User: The target is a STAS-like domain-containing protein from Weeksellaceae: MIYNLMATLYIKDFSTTPGVRSRDEGPYSGEEFRNTILEPAIRESLKSGEKIKVVLDGTLGYATSFLEEVFGGIVRSFGYDNIKRLIEVVSIQRPYYIDDVNEYMNDAKNMGRAVR
The starting nanobody, numbered sequentially along its chain, is: DVQLVESGGGLVNPGGSLRLSCAASGRTYLTPAMGWFRQAPGKEREFVVAINRRGDTYDAVSLEGRFTISRDNAKNTVYLQINSLRPEDTAVYYCASKAFIFPSSIQRPEGWKYWGQGTLVTVSS

The two are predicted to dock like this:
Amino acid sequence: MIYNLMATLYIKDFSTTPGVRSRDEGPYSGEEFRNTILEPAIRESLKSGEKIKVVLDGTLGYATSFLEEVFGGIVRSFGYDNIKRLIEVVSIQRPYYIDDVNEYMNDAKNMGRAVR
Amino acid sequence: DVQLVESGGGLVNPGGSLRLSCAASGRTYLTPAMGWFRQAPGKEREFVVAINRRGDTYDAVSLEGRFTISRDNAKNTVYLQINSLRPEDTAVYYCASKAFIFPSSIQRPEGWKYWGQGTLVTVSS
């Protein structure tokens, strides 16, 4: 039977000083985190139904380009409905990041569906 | 991107103990979760124990707590302490790493991205 299926992922475990959007721009980029850690976890989550709680707390903060690459990127890759079902984002230290993330996901929702 | 090298295998007497090491190198921050599998002759690869970056451990219930994992993040190394060794513990022990542990699928080798070459543990009968 399914138990409380939520696994917790801390971005600070990737880096306490996350970088910007692209691997070419510097270390610990949003692109690197998304491709190497978060998207593989989402693929497992899709198969098992186990949700992912992504915790933003514990870093020195985030570039807007990092957050857009990560959260807009997973919506573009997997679709808004899948991400809303599987991903919970937590930011207690800086609650305004939640508004930013929601904005990036909503913006990506339309672009992802329009791609031909 | 990540290389894993096991060491510490060998021949031991029943009831003895052994400590295996797995040193990780390369971009180890990409696969911070590490674990141990083993494969006895003629059997499939079996999950033993794992540890995430934060130090939480996940044990195979059937192994009765005789296998303990620990990690030294400064050295990018995990250790497997094997106590009260039995002849049925004879196997090649493999270190593996992955980005993130889902407890519901941890036992499946297919979910683990990087693997070492293995180290043989032989328990005399």
How does it sit?

Model: Every structure and outcome here is a computed prediction, untested by experiment. The binder's CDR1 lies against target Phe14, Tyr28, Glu32 and Thr36, while CDR2 reaches Tyr10 and Asp13. CDR3 sets phenylalanines on a largely nonpolar patch around target Ala7, Leu9 and Ala41, with polar contacts to neighbouring Glu44 and Glu50.

User: The first round is Arg53Asn + Phe100Lys + Gly111Asn. Arg53 hydrogen-bonds to target Asp13's backbone, Phe100 covers Ala7, Thr8, Leu9 and Ala41, and Gly111 grazes Glu44. What happens?

Model: Predicted affinity falls, and no reliable pose emerges. Putting lysine's charge on a nonpolar patch is a plausible cause, though the substitutions cannot be separated.

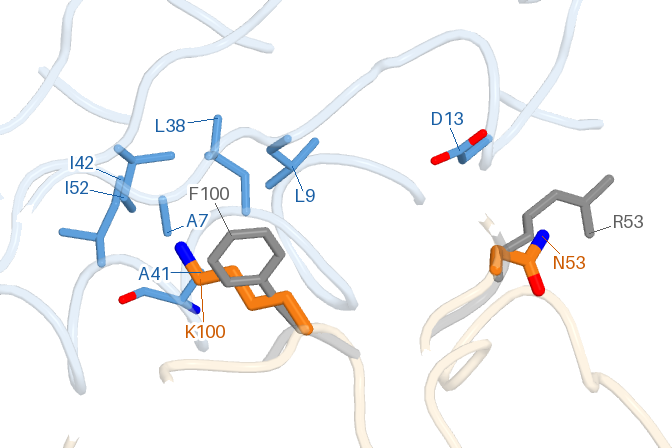
Phe100Lys and Arg53Asn overlaid on the earlier pose near target Leu9, Asp13 and Ala41, with old side chains gray, new ones orange and target residues blue. Throughout, dashed lines are the polar contacts of just the one model drawn; only those that persist from model to model count as bonds in the text.

User: What about Arg54Tyr + Asp56Glu + Pro103Glu? Arg54 touches target Tyr10 and salt-bridges Asp13, Asp56 has no stable partner, and Pro103 brushes Glu50.

Model: This variant is predicted to bind more weakly, and its placement is uncertain. Removing a positive charge and adding a negative one may suit this acidic surface poorly.

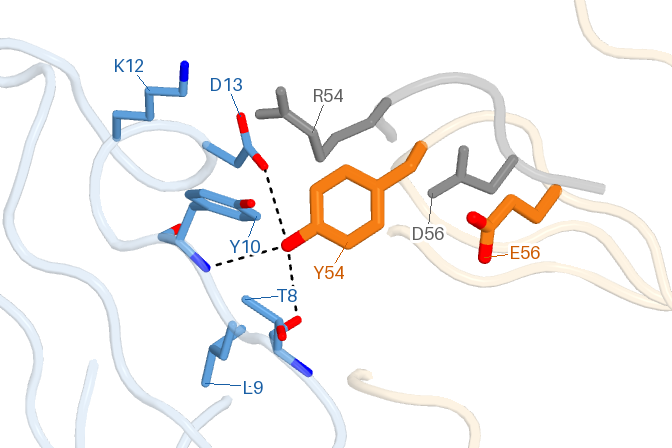
Arg54Tyr and Asp56Glu near target Tyr10, Lys12 and Asp13.

User: And Leu30Ser + Lys98Arg + Phe102Glu? Leu30 touches target Glu32 and Thr36, Lys98 pairs with Glu44, and Phe102 nestles among Ala7, Ala41, Glu44, Ser45, Glu50 and Ile52.

Model: The combination is predicted to be harmful, with no dependable pose. Glu102 would bring negative charge between target Glu44 and Glu50, probably an unfavorable replacement for a ring.

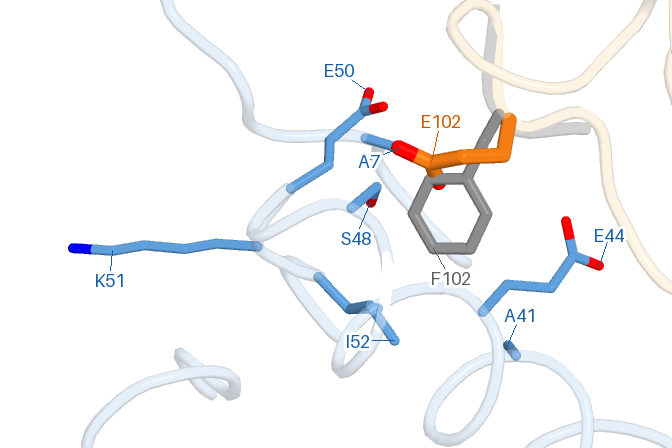
Phe102Glu overlaid on the earlier pose near target Ala41, Glu44 and Glu50.

User: Take Lys98Arg + Phe102Leu + Ser104Tyr. Lys98 and Phe102 sit as before, and Ser104 hydrogen-bonds to target Glu50.

Model: Predicted affinity hardly moves, so the start remains the working design. Arg98 preserves the salt bridge. Leu102 keeps target Ala41, Glu44 and Glu50 but loses Ala7, Ser45 and Ile52, while Tyr104 reaches Leu5. Gains may offset losses.

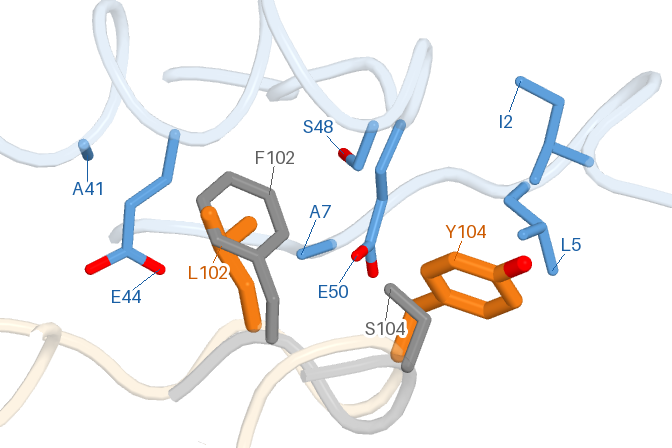
Phe102Leu and Ser104Tyr near target Leu5, Ala41, Glu44 and Glu50.

User: How does Arg27Gln + Phe100Leu + Ser104Asp fare? Arg27 salt-bridges target Glu32 near the like-charged Arg23, Phe100 covers the Leu9 patch, and Ser104 bonds to Glu50.

Model: It is predicted to be harmless but no improvement, and is not kept. Gln27 loses steady contact, and Asp104 bonds to target Glu50 through its backbone despite their like charges. Leu100 touches Ala7, Thr8, Leu9 and Ile52, suggesting that this position needs no aromatic ring.

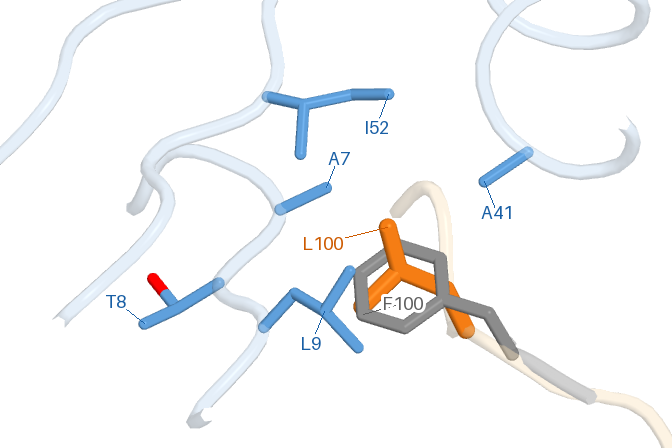
Phe100Leu near target Ala7, Leu9 and Ile52.

User: Next is Pro32Ala + Phe100Val + Ser105Leu. Pro32 has no regular target contact, Phe100 lies on the Leu9 patch, and Ser105 hydrogen-bonds to target Glu44.

Model: Predicted affinity rises sharply, making this the working design. Val100 rests on target Leu9 and Ala41, Leu105 leans on Glu44, and Ala32 stays off the target. Binder Tyr29 gains target Ile37, while binder Arg27 and Leu30 lose contacts. Compact nonpolar packing may seat the loops better, but no single substitution can be credited.

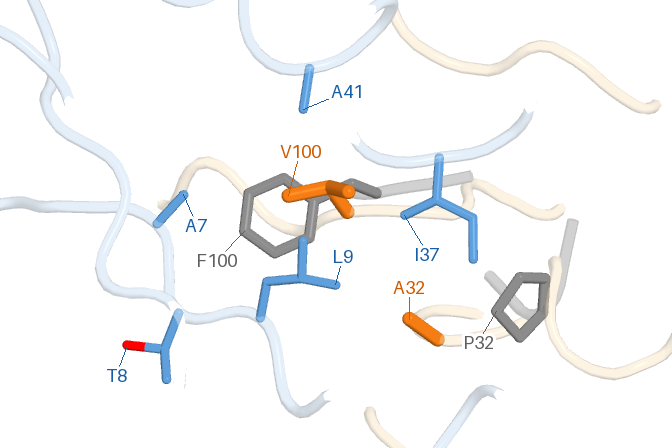
Phe100Val and Pro32Ala near target Leu9, Ile37 and Ala41.

User: Consider Tyr29Trp + Arg54Phe + Ala99Gly. Tyr29 touches target Phe14, Tyr28 and Ile37 and hydrogen-bonds to Glu32, Arg54 pairs with Asp13, and Ala99 touches Ile37.

Model: This is expected to be a weaker binder. Trp29 keeps the packing but hydrogen-bonds to target Thr36 instead. Phe54 only skims Asp13, and Gly99 nearly loses Ile37. The missing salt bridge and methyl group could both contribute.

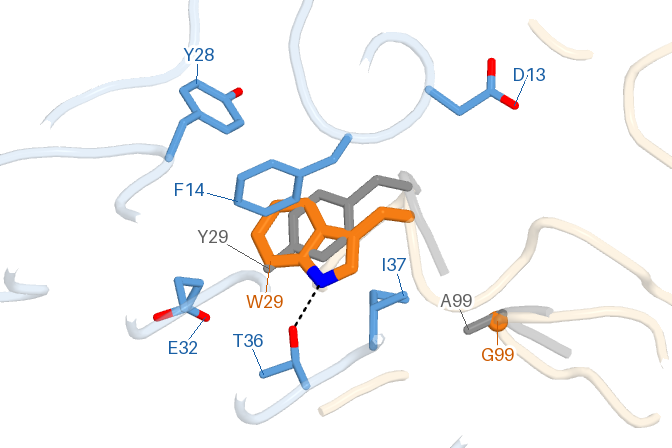
Tyr29Trp and Ala99Gly near target Phe14, Tyr28, Thr36 and Ile37.

User: What of Arg27Thr + Ser104Arg + Gln107Lys? Arg27 now just lies near target Arg23, Ser104 bonds to Glu50, and Gln107 has no lasting contact.

Model: The variant is predicted to bind more tightly and becomes the working design. Arg104 lies along target Glu50, bonding to it through its own backbone, and hydrogen-bonds to Ser48's backbone. Thr27 and Lys107 make no steady contacts. Arginine's reach and relief of repulsion from target Arg23 may both help.

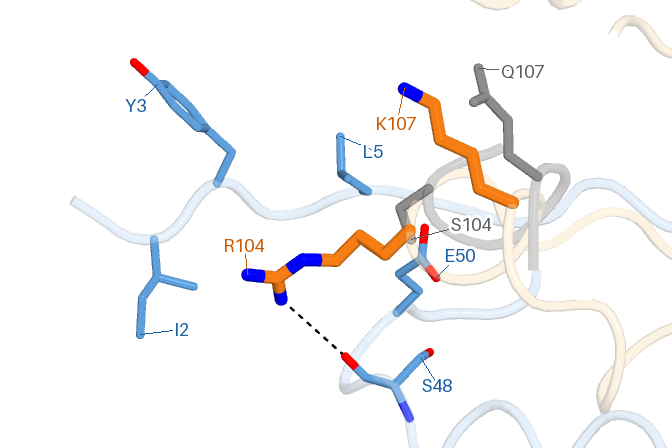
Ser104Arg and Gln107Lys near target Leu5, Ser48 and Glu50.

User: And Tyr29Arg + Arg53Tyr + Lys98Val? Tyr29 spans target Phe14, Tyr28, Glu32 and Ile37, Arg53 rests on Asp13, and Lys98 salt-bridges Glu44.

Model: Predicted affinity falls steeply. Arg29 forms a salt bridge with target Glu32 but loses Ile37, Tyr53 still touches Asp13, and Val98 lets go of Glu44. The new charge pair apparently cannot make up for the losses.

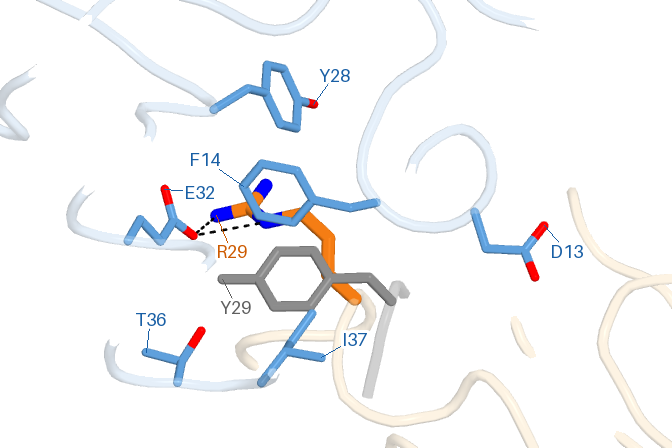
Tyr29Arg near target Phe14, Tyr28 and Glu32.

User: What does Thr31Ile do alone? Thr31 has no consistent target contact.

Model: It is predicted to be helpful and joins the working design. Ile31 also stays off the target. Elsewhere, binder Leu30 regains target Thr36, Val100 regains Ala41, and Arg53 salt-bridges Asp13, while the Lys98 salt bridge and Ala99 packing disappear. The effect is presumably indirect, perhaps through loop shape; the contacts do not settle it.

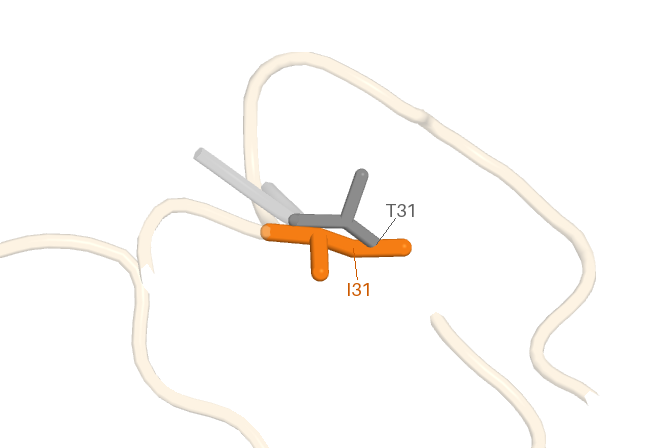
Thr31Ile, with no target residue close enough to be drawn.

User: How about Arg54Leu + Phe102Leu + Arg104Trp? Arg54 now only grazes target Tyr10, Phe102 fills its site by Ala41, and Arg104 touches Leu5 and salt-bridges Glu50.

Model: This is expected to be a much weaker binder, with no trustworthy pose. Leu102 was tolerated in round four, so the changed background or simultaneous loss of the Glu50 salt bridge may matter.

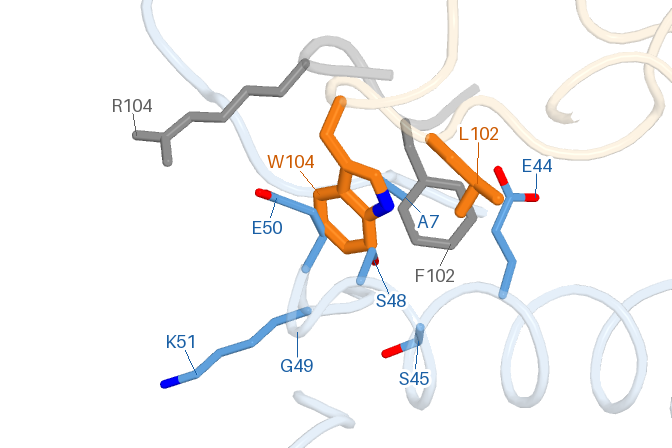
Phe102Leu and Arg104Trp overlaid on the earlier pose near target Glu44, Ser48 and Glu50.

User: Take Tyr29Glu + Phe102Leu + Leu105Val. Tyr29 and Phe102 hold their usual sites, and Leu105 touches target Glu44, Ser48 and Glu50.

Model: Predicted affinity falls a long way, and the binder finds no convincing position. Glu29 would face target Glu32, inviting repulsion, while the smaller CDR3 side chains probably cover less surface.

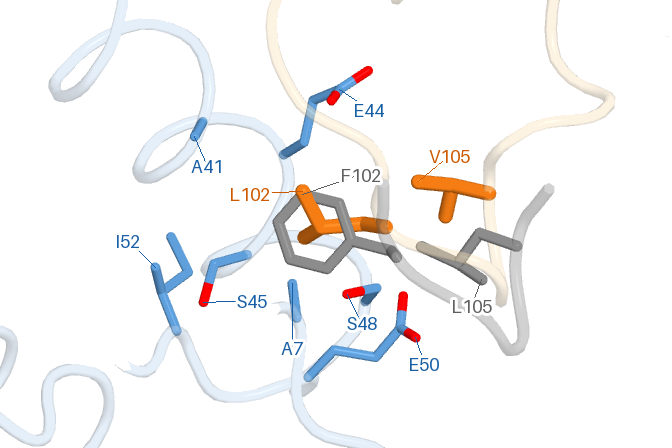
Phe102Leu and Leu105Val near target Ala41, Glu44, Ser48 and Glu50.

User: And Leu30His alone? Leu30 rests against target Thr36.

Model: It is predicted to be very harmful. His30 hydrogen-bonds to target Thr36 and touches Ile37, but binder Tyr29 loses Ile37, Arg53 loses its salt bridge, and Leu105 loses Glu50. The polar ring may displace its neighbours, costing more than its hydrogen bond earns.

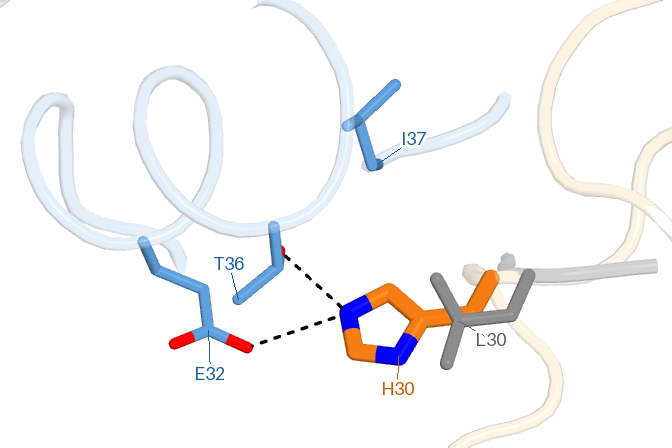
Leu30His near target Glu32, Thr36 and Ile37.

User: What about Pro103Phe? Pro103 now touches target Leu5 and Met6.

Model: The variant is predicted to bind far more weakly. Phe103 keeps target Leu5 and gains a backbone bond to Glu50 but loses Met6. Binder Arg104 trades its packing and salt bridge for a backbone bond. Proline's rigidity likely keeps this loop aligned.

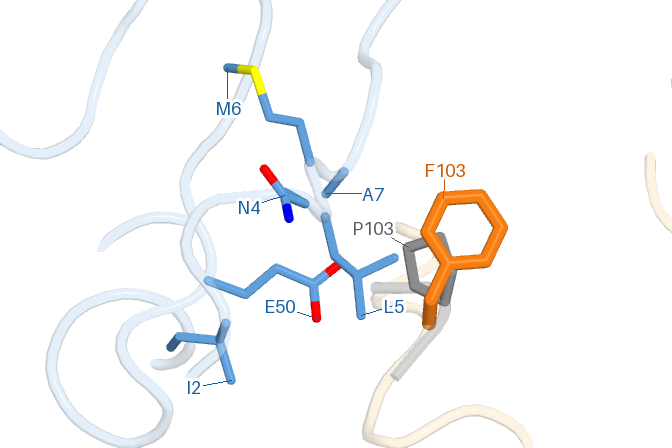
Pro103Phe near target Leu5, Met6 and Glu50.

User: And Tyr29Trp + Leu30Ser + Phe102His? Tyr29 sits by target Phe14 and Glu32, Leu30 on Thr36, and Phe102 between Ala7 and Glu44.

Model: Predicted affinity falls heavily, and the pose becomes unreliable. Serine and histidine put polar groups where nonpolar ones packed, which may weaken both loops' hold, though their shares and tryptophan's are unknown.

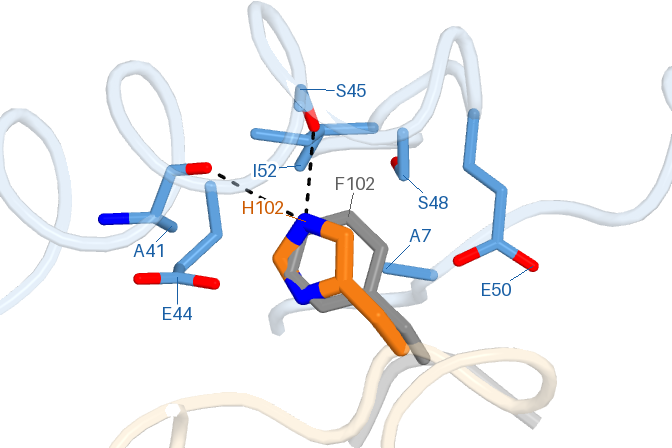
Phe102His near target Ala7, Ala41, Glu44 and Ile52.

User: Which design comes out best?

Model: The working design from round ten, carrying Arg27Thr + Thr31Ile + Pro32Ala + Phe100Val + Ser104Arg + Ser105Leu + Gln107Lys. It is predicted to bind far more tightly than the start, with a confidently modelled interface.
Its sequence is: DVQLVESGGGLVNPGGSLRLSCAASGTTYLIAAMGWFRQAPGKEREFVVAINRRGDTYDAVSLEGRFTISRDNAKNTVYLQINSLRPEDTAVYYCASKAVIFPRLIKRPEGWKYWGQGTLVTVSS

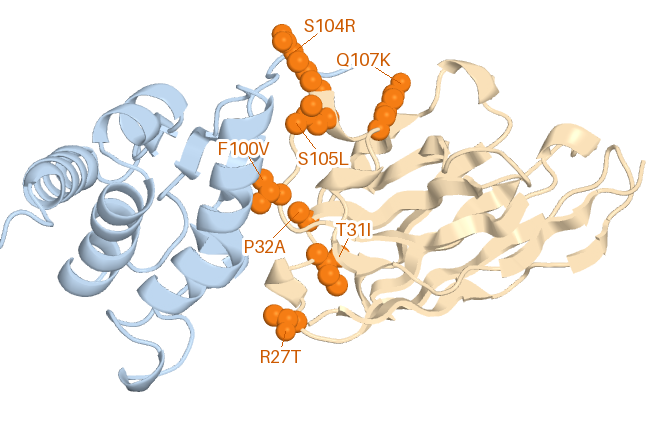
The final complex, with the target pale blue, the binder pale orange and side chains that differ from the start as orange spheres.

User: So what does this target want from a binder?

Model: The predictions favor nonpolar packing edged with positive charge. In CDR3, that means compact Val100 on target Leu9 and Ala41, aromatic Phe102 among Ala7, Ala41 and Ile52, rigid Pro103 on Leu5 and Met6, Arg104 paired with Glu50, and Leu105 across Glu44, Ser48 and Glu50. In CDR1, they favor Tyr29, which packs against target Phe14, Tyr28 and Ile37 while bonding to Glu32, then Leu30 on Thr36, and Ile31 just outside the interface. CDR2's Arg53 pairs with target Asp13.

Single substitutions argue against histidine at binder position 30 and phenylalanine at 103. Less certainly, because they came in combinations, the predictions disfavor replacing Tyr29 or Arg54, putting lysine at 100, and putting polar or acidic side chains at 102.